# Substitutions in a minibinder against an EthD domain protein

The target is an EthD domain-containing protein from a Gammaproteobacteria bacterium.

Target sequence: MVKLTICAKRRADLTHEQFDAYWRDEHGPLVRSTTEFSRHIRAYVQCHGVGSAGAFGGGSDWDGIAELWFDDVESMQRAFAEPRYLEVIRPDELKFVDIEGCVSYVSEELKVI

The binder is a 94-residue minibinder that starts as: NRLIERLERAFEEFLRYVENGDRRKALEALTRLSVLIARLFADPDLDEDDYEFVDEIARRVLESMEEAGFTQTAMFFFFGVFYVAEEEWKKRRQ

Predicted complex (target, then binder):
């Protein structure tokens, strides 16, 4: 099982609150209902930043973190190659995400505790 | 082929936006390109000449993005589409 982590940055013309609300209320449900894409995803978690974390780094570089689990790298690649992902989800991402400002990382988890 | 003509138009738009430094519109054109390429690779009636043309367009898009300094994340989603779509086409030709 692999996890895709995306540190997401908002479009420059949006406030953080606008990004956060759209991601939660519009984009998340859209991903869930686009079954050609979501059927590949074992779990999808939206990590919404807590603004006042103090010295622990209030996420000044990112507006949110997406975590998506897939069976393997091939499954992940197939998900993002789905025509419905390209037709429905990618255009919706462009409404609120600065794609070039994002960072992505693919990992395998090791539970330490 | 209607999809081939649309692909050519989307490719020309993409190149114009990249040349002009309009990254947002370049990514919008890239989305249209990605949809068209995926549909063409999935077409069981796509002949070898058209397949080679679509593949050439895909490679030129990646080269243009790399030369223009697009980030790995922007290229990652585009690259993944071609990898899987091309694999599906090869399976259908066996």
């Amino acid at each position: 099982m692999v996890k895709l982590t995306i540190c997401a940055k908002r479009r420059a013309d949006l406030t953080h609150e606008q990004f956060d609300a759209y991601w939660r209320d519009e984009h998340g449900p859209l991903v869930r209902s686009t079954t050609e894409f979501s059927r590949h995803i074992r779990a999808y978690v939206q990590c919404h930043g807590v603004g006042s974390a103090g010295a622990f780094g209030g996420g000044s570089d990112w507006d949110g973190i997406a975590e998506l689990w897939f069976d393997d790298v091939e499954s992940m690649q197939r998900a993002f190659a789905e025509p419905r992902y390209l037709e429905v989800i990618r255009p919706d991402e462009l409404k609120f995400v600065d794609i070039e400002g994002c960072v992505s990382y693919v990992s395998e988890e090791l539970k330490v505790i | 082929n209607r999809l081939i003509e649309r692909l050519e138009r989307a490719f020309e738009e993409f190149l114009r936006y990249v040349e002009n430094g309009d990254r947002r519109k370049a990514l919008e054109a890239l989305t249209r390109l990605s949809v068209l390429i995926a549909r063409l690779f999935a077409d069981p009636d796509l002949d070898e000449d058209d397949y080679e043309f679509v593949d050439e367009i895909a490679r030129r898009v990646l080269e243009s993005m790399e030369e223009a300094g697009f980030t790995q994340t922007a290229m990652f989603f585009f690259f993944g589409v071609f990898y899987v779509a091309e694999e599906e086409w090869k399976k259908r030709r066996q």

The target site is mostly helical, with contributions from strands and loops. It mixes nonpolar residues such as F80, L86 and L94 with charged ones such as R11, E87 and E100. The binder faces it with helix 2, helix 4 and a loop. All structures and binding changes here are computed predictions, not laboratory measurements.

Each round modifies the incumbent, the best design so far, and is compared with it.

## Round 1: R to Y at position 23

Binder R23, on helix 2, forms a salt bridge with target E100. The verdict on tyrosine is reduced predicted binding. The variant cannot be placed reliably on the target, but losing the positive charge opposite a glutamate is a plausible cause. Arginine stays.

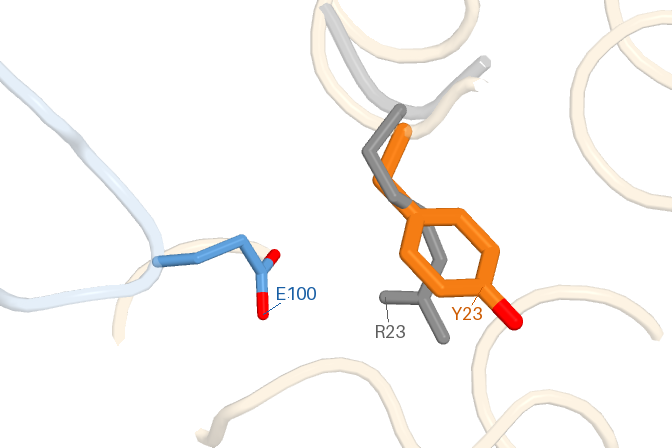
R to Y at position 23 near target E100, with the old side chain gray, the new one orange and target residues blue. Dashes in these pictures mark polar contacts in a single prediction; a bond that most other predictions lack is treated as absent in the text.

## Round 2: R to K at position 23, T to S at position 31

Binder R23 pairs with target E100, while T31, on the same binder helix, rests against target R90 and P91. With both substitutions in place, predicted binding stays about level. Lysine keeps the salt bridge, and the smaller serine only grazes the target. Neither is carried forward.

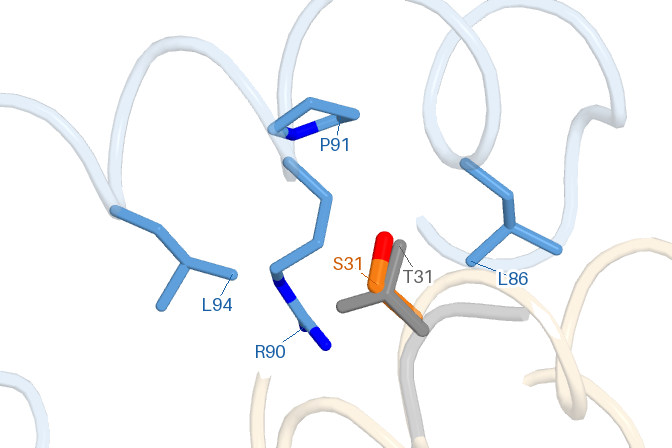
T to S at position 31, with target L86, R90, P91 and L94.

## Round 3: V to L at position 35, R to Q at position 93

Binder V35, on helix 2, touches target L86 and E87; binder R93, on helix 4, has no lasting contact. Checked in silico, the pair looks like an upgrade and enters the incumbent. Leucine keeps valine's partners and also reaches target P83, while glutamine stays unengaged. Extra nonpolar packing is the likelier explanation, though the substitutions are not tested separately.

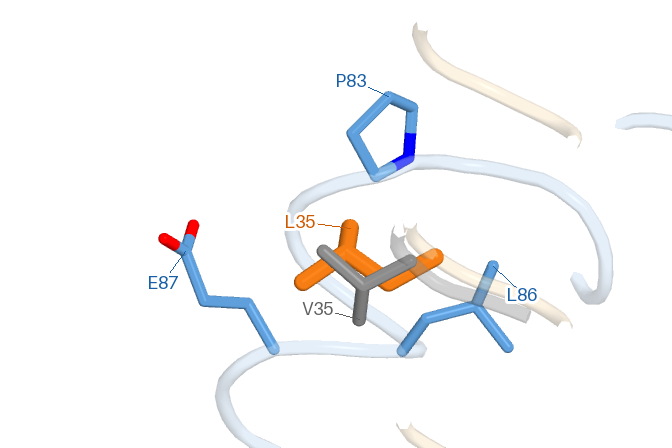
V to L at position 35, with target P83, L86 and E87.

## Round 4: R to W at position 24, V to I at position 84

Binder R24, on helix 2, lies against target R11 despite their like charges. Binder V84, on helix 4, touches target A81. Modelled against the target, the variant shows a large loss in affinity and is dropped. Tryptophan contacts target R11 and D98, and isoleucine adds Q77, but binder F77 and Y83 lose target I99 and Q77, respectively. Added bulk at either position may unsettle helix 4.

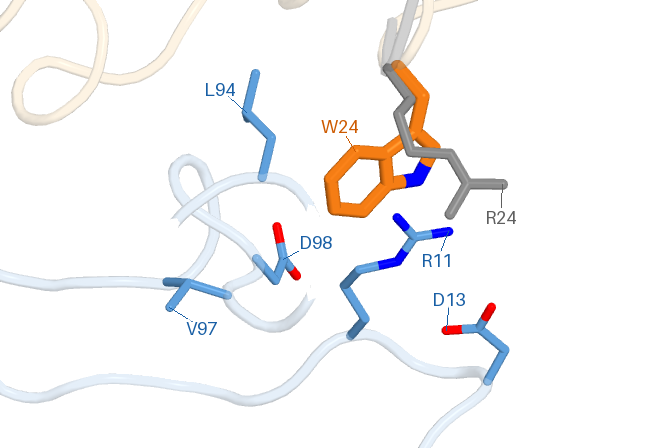
R to W at position 24, with target R11, L94 and D98.

## Round 5: R to F at position 23, L to V at position 35

Let's talk about replacing both the partner of target E100 and the leucine covering target P83, L86 and E87. Doing so badly hurts predicted binding, and the incumbent stands. No trustworthy bound arrangement emerges. The missing charge and the shorter side chain at position 35 may both contribute.

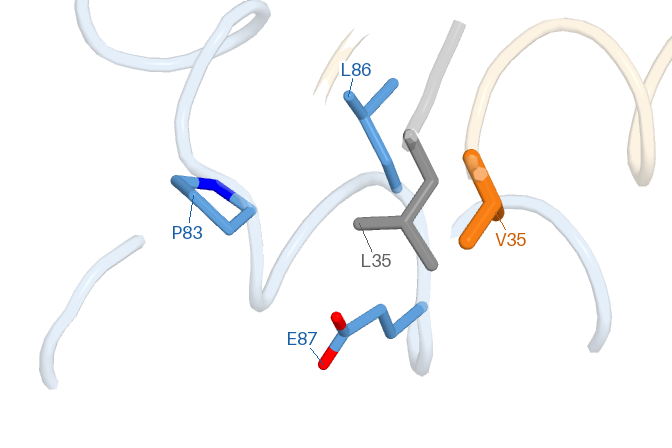
L to V at position 35, with target P83, L86 and E87.

## Round 6: V to M at position 81, Y to S at position 83

On binder helix 4, V81 brushes target A81 and Y83 leans on target Q77. The verdict is sharply reduced predicted binding, so both substitutions are discarded. Methionine meets target A81 and L86, but serine holds no contact, and binder L35 and F77 lose target P83 and R90, respectively. The missing ring, crowding by methionine, or both could be responsible.

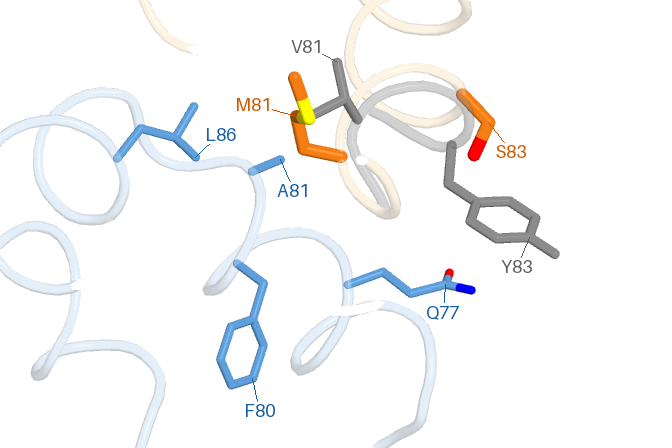
V to M at position 81 and Y to S at position 83, with target Q77, F80, A81 and L86.

## Round 7: L to R at position 35

Binder L35 sits against target P83, L86 and E87. With arginine in place, predicted binding falls steeply, and leucine stays. The variant's placement is too uncertain to assign contacts. Although target E87 offers an opposite charge, the neighboring proline and leucine probably call for a nonpolar partner.

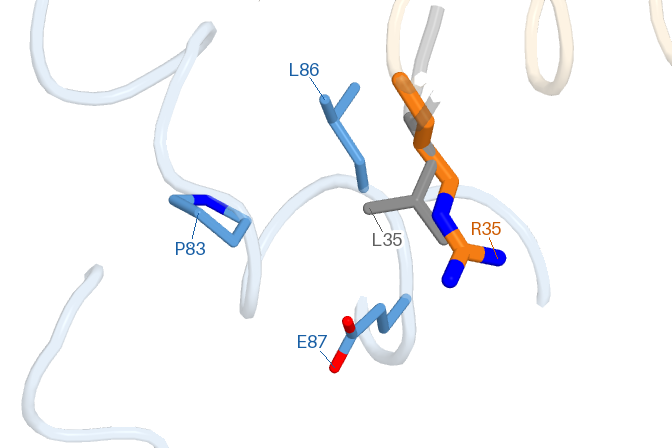
L to R at position 35, with target P83, L86 and E87.

## Round 8: T to R at position 71, E to D at position 88

Binder T71, in the loop, hydrogen-bonds to the backbone of target E100. Binder E88, on helix 4, has no steady partner in this incumbent. Checked in silico, the pair looks like a downgrade and is set aside. Yet arginine keeps the hydrogen bond and aspartate gains a salt bridge with target R78, so the contacts do not explain the loss.

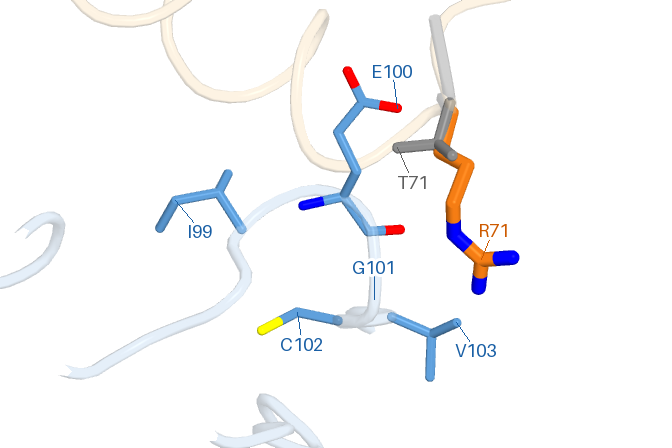
T to R at position 71, with target I99 through V103.

## Round 9: R to K at position 23

This substitution now comes alone, again replacing the salt-bridge partner of target E100. Modelled against the target, the variant shows a loss in affinity, and arginine remains. Lysine still forms the bridge, so charge alone seems insufficient. Arginine's broad guanidinium group may engage the carboxylate better, though round 2 suggests that the cost depends on context.

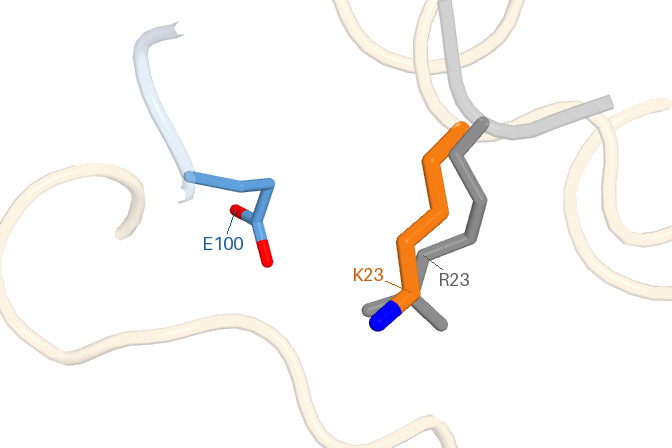
R to K at position 23, with target E100.

## Round 10: R to H at position 24, T to S at position 71

Let's talk about binder R24, beside the like-charged target R11, and binder T71, bonded to the backbone of target E100. Replacing them helps predicted binding, and both substitutions join the incumbent.

Histidine hydrogen-bonds to target R11 and touches L94. Serine bonds to target E100 through both backbone and side chain, while binder Q72 and T73 gain hydrogen bonds to target S104. Reduced repulsion and a better-seated loop are both plausible, but their shares cannot be separated.

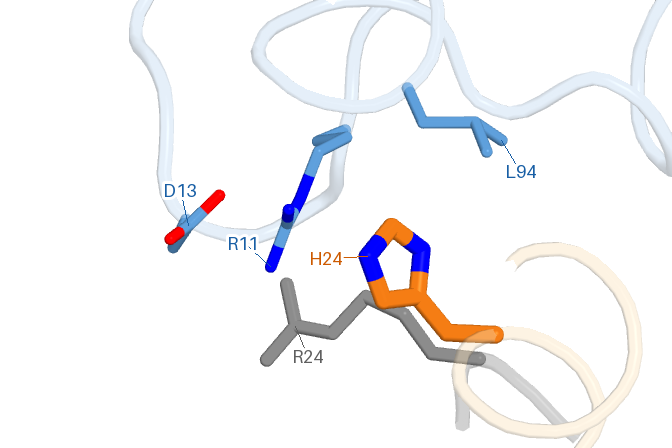
R to H at position 24, with target R11, D13 and L94.

## Round 11: V to F at position 81

Binder V81 now rests on target A81. The verdict on phenylalanine is greatly reduced predicted binding, so valine stays. The ring still touches that alanine, but hydrogen bonds from binder S71 to target E100 and binder Q72 to target S104 disappear. Extra bulk may shift the binder, which would also fit the methionine variant.

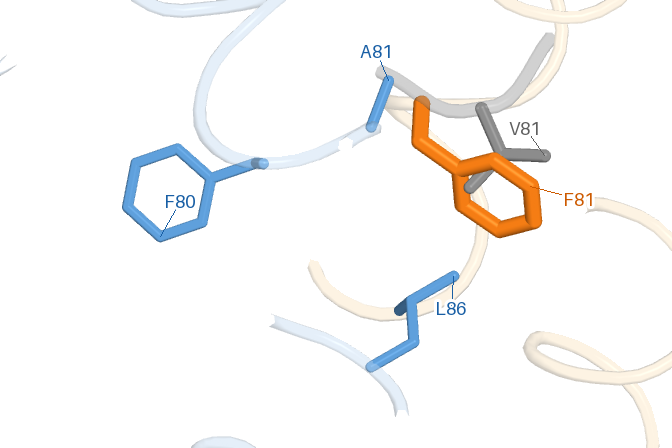
V to F at position 81, with target F80, A81 and L86.

## Round 12: E to W at position 28

Binder E28, on helix 2, only skims target L94. With tryptophan in place, predicted binding falls sharply, and glutamate is retained. The ring lies against target P91 and L94, and this added contact leaves the loss unexplained.

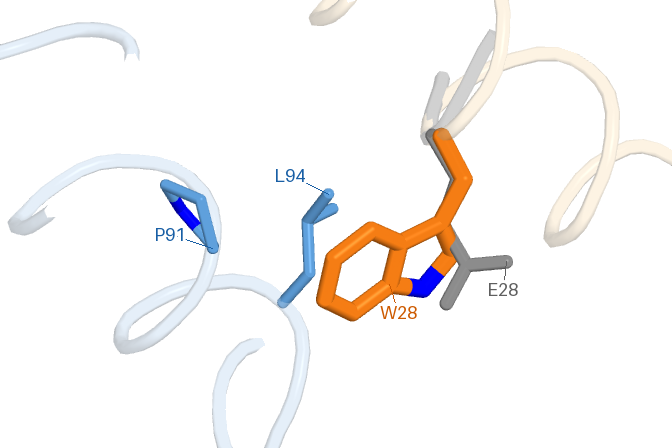
E to W at position 28, with target P91 and L94.

## Round 13: V to L at position 84

Binder V84 contacts target R78 and A81. Checked in silico, leucine looks like a major downgrade and is rejected. It adds target Q77, but binder Q72 loses its hydrogen bond to target S104. Together with the isoleucine variant, this suggests little room for anything larger than valine.

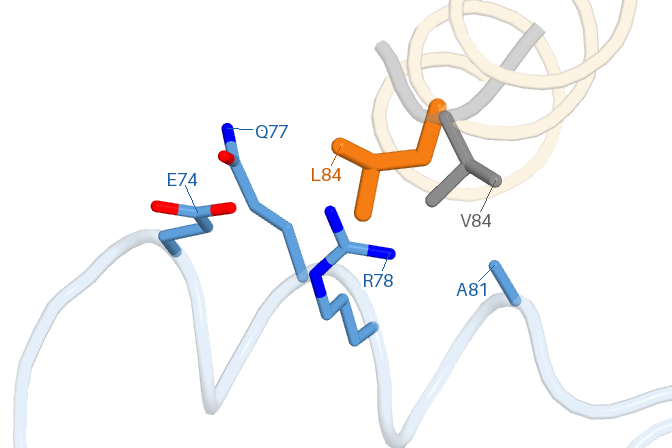
V to L at position 84, with target Q77, R78 and A81.

## Round 14: T to Q at position 31, F to K at position 70

Binder T31 meets target R90 and P91, while binder F70, in the loop, grazes target E100. Modelled against the target, the variant shows a large loss in affinity, and the incumbent stands. Without a dependable complex, the cause stays open: glutamine may be too long, or lysine may disturb the loop.

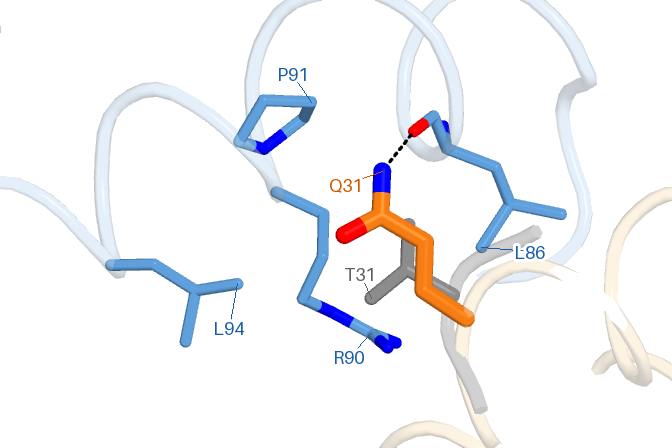
T to Q at position 31, with target L86, R90, P91 and L94.

## Round 15: G to S at position 80

Let's talk about binder G80, on helix 4, which scarcely reaches target Q77 and A81. Serine here helps predicted binding and enters the incumbent. It packs against target Q77, and binder S71 gains a hydrogen bond to the backbone of target I99. The small side chain probably fills a gap and may steady the helix relative to flexible glycine.

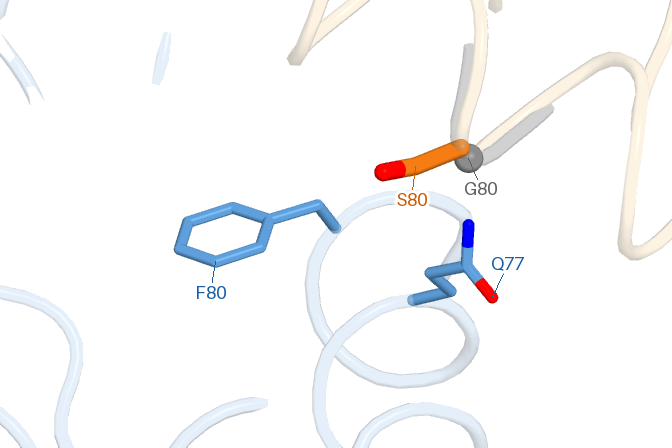
G to S at position 80, with target Q77 and F80.

## Round 16: L to I at position 27, A to L at position 38

On helix 2, binder L27 lightly touches target L94, I99 and E100, and binder A38 brushes target A81, P83 and L86. The verdict is essentially unchanged predicted binding, so neither substitution is kept. Isoleucine meets the same partners more firmly and leucine settles on target A81. These gains may be offset as binder H24 and T31 lose packing against target R11 and P91, respectively.

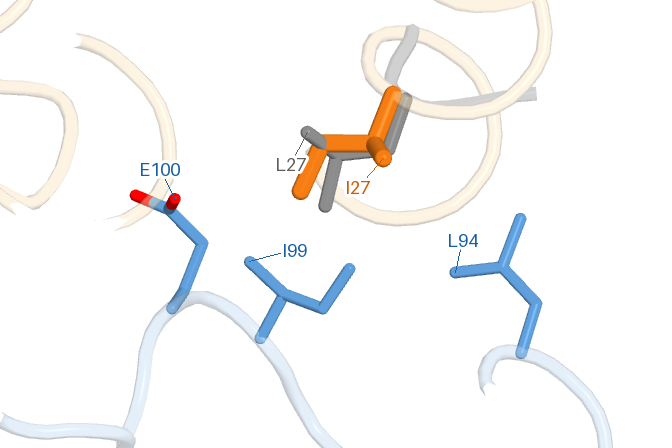
L to I at position 27, with target L94, I99 and E100.

## The resulting design

The best design comes from round 15 and is predicted to bind far better than the start, with a confidently modelled interface. It carries R to H at position 24, V to L at position 35, T to S at position 71, G to S at position 80 and R to Q at position 93.

Final sequence: NRLIERLERAFEEFLRYVENGDRHKALEALTRLSLLIARLFADPDLDEDDYEFVDEIARRVLESMEEAGFSQTAMFFFFSVFYVAEEEWKKRQQ

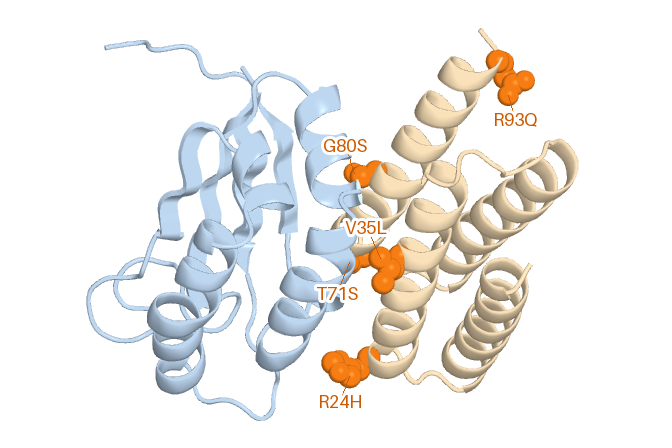
The whole final complex, with the target pale blue, the binder pale orange and side chains that differ from the start as orange spheres.

## What this target wants from a binder

On binder helix 2, the predictions favor arginine at position 23, facing target E100, and leucine at position 35, covering target P83 and L86. Histidine at position 24 and serine at position 71 are favored as a pair, with binder residues 71 to 73 hydrogen-bonding along target I99 to S104.

On helix 4, binder F76 and F77 pack around target F80, though neither is varied. Nearby, the predictions favor compact side chains: serine at position 80 and valines at positions 81 and 84.

They disfavor aromatics or lysine at binder position 23, arginine at 35, tryptophan at 28 and extra bulk at 81 or 84. A larger side chain can touch more of this target and still lower predicted binding.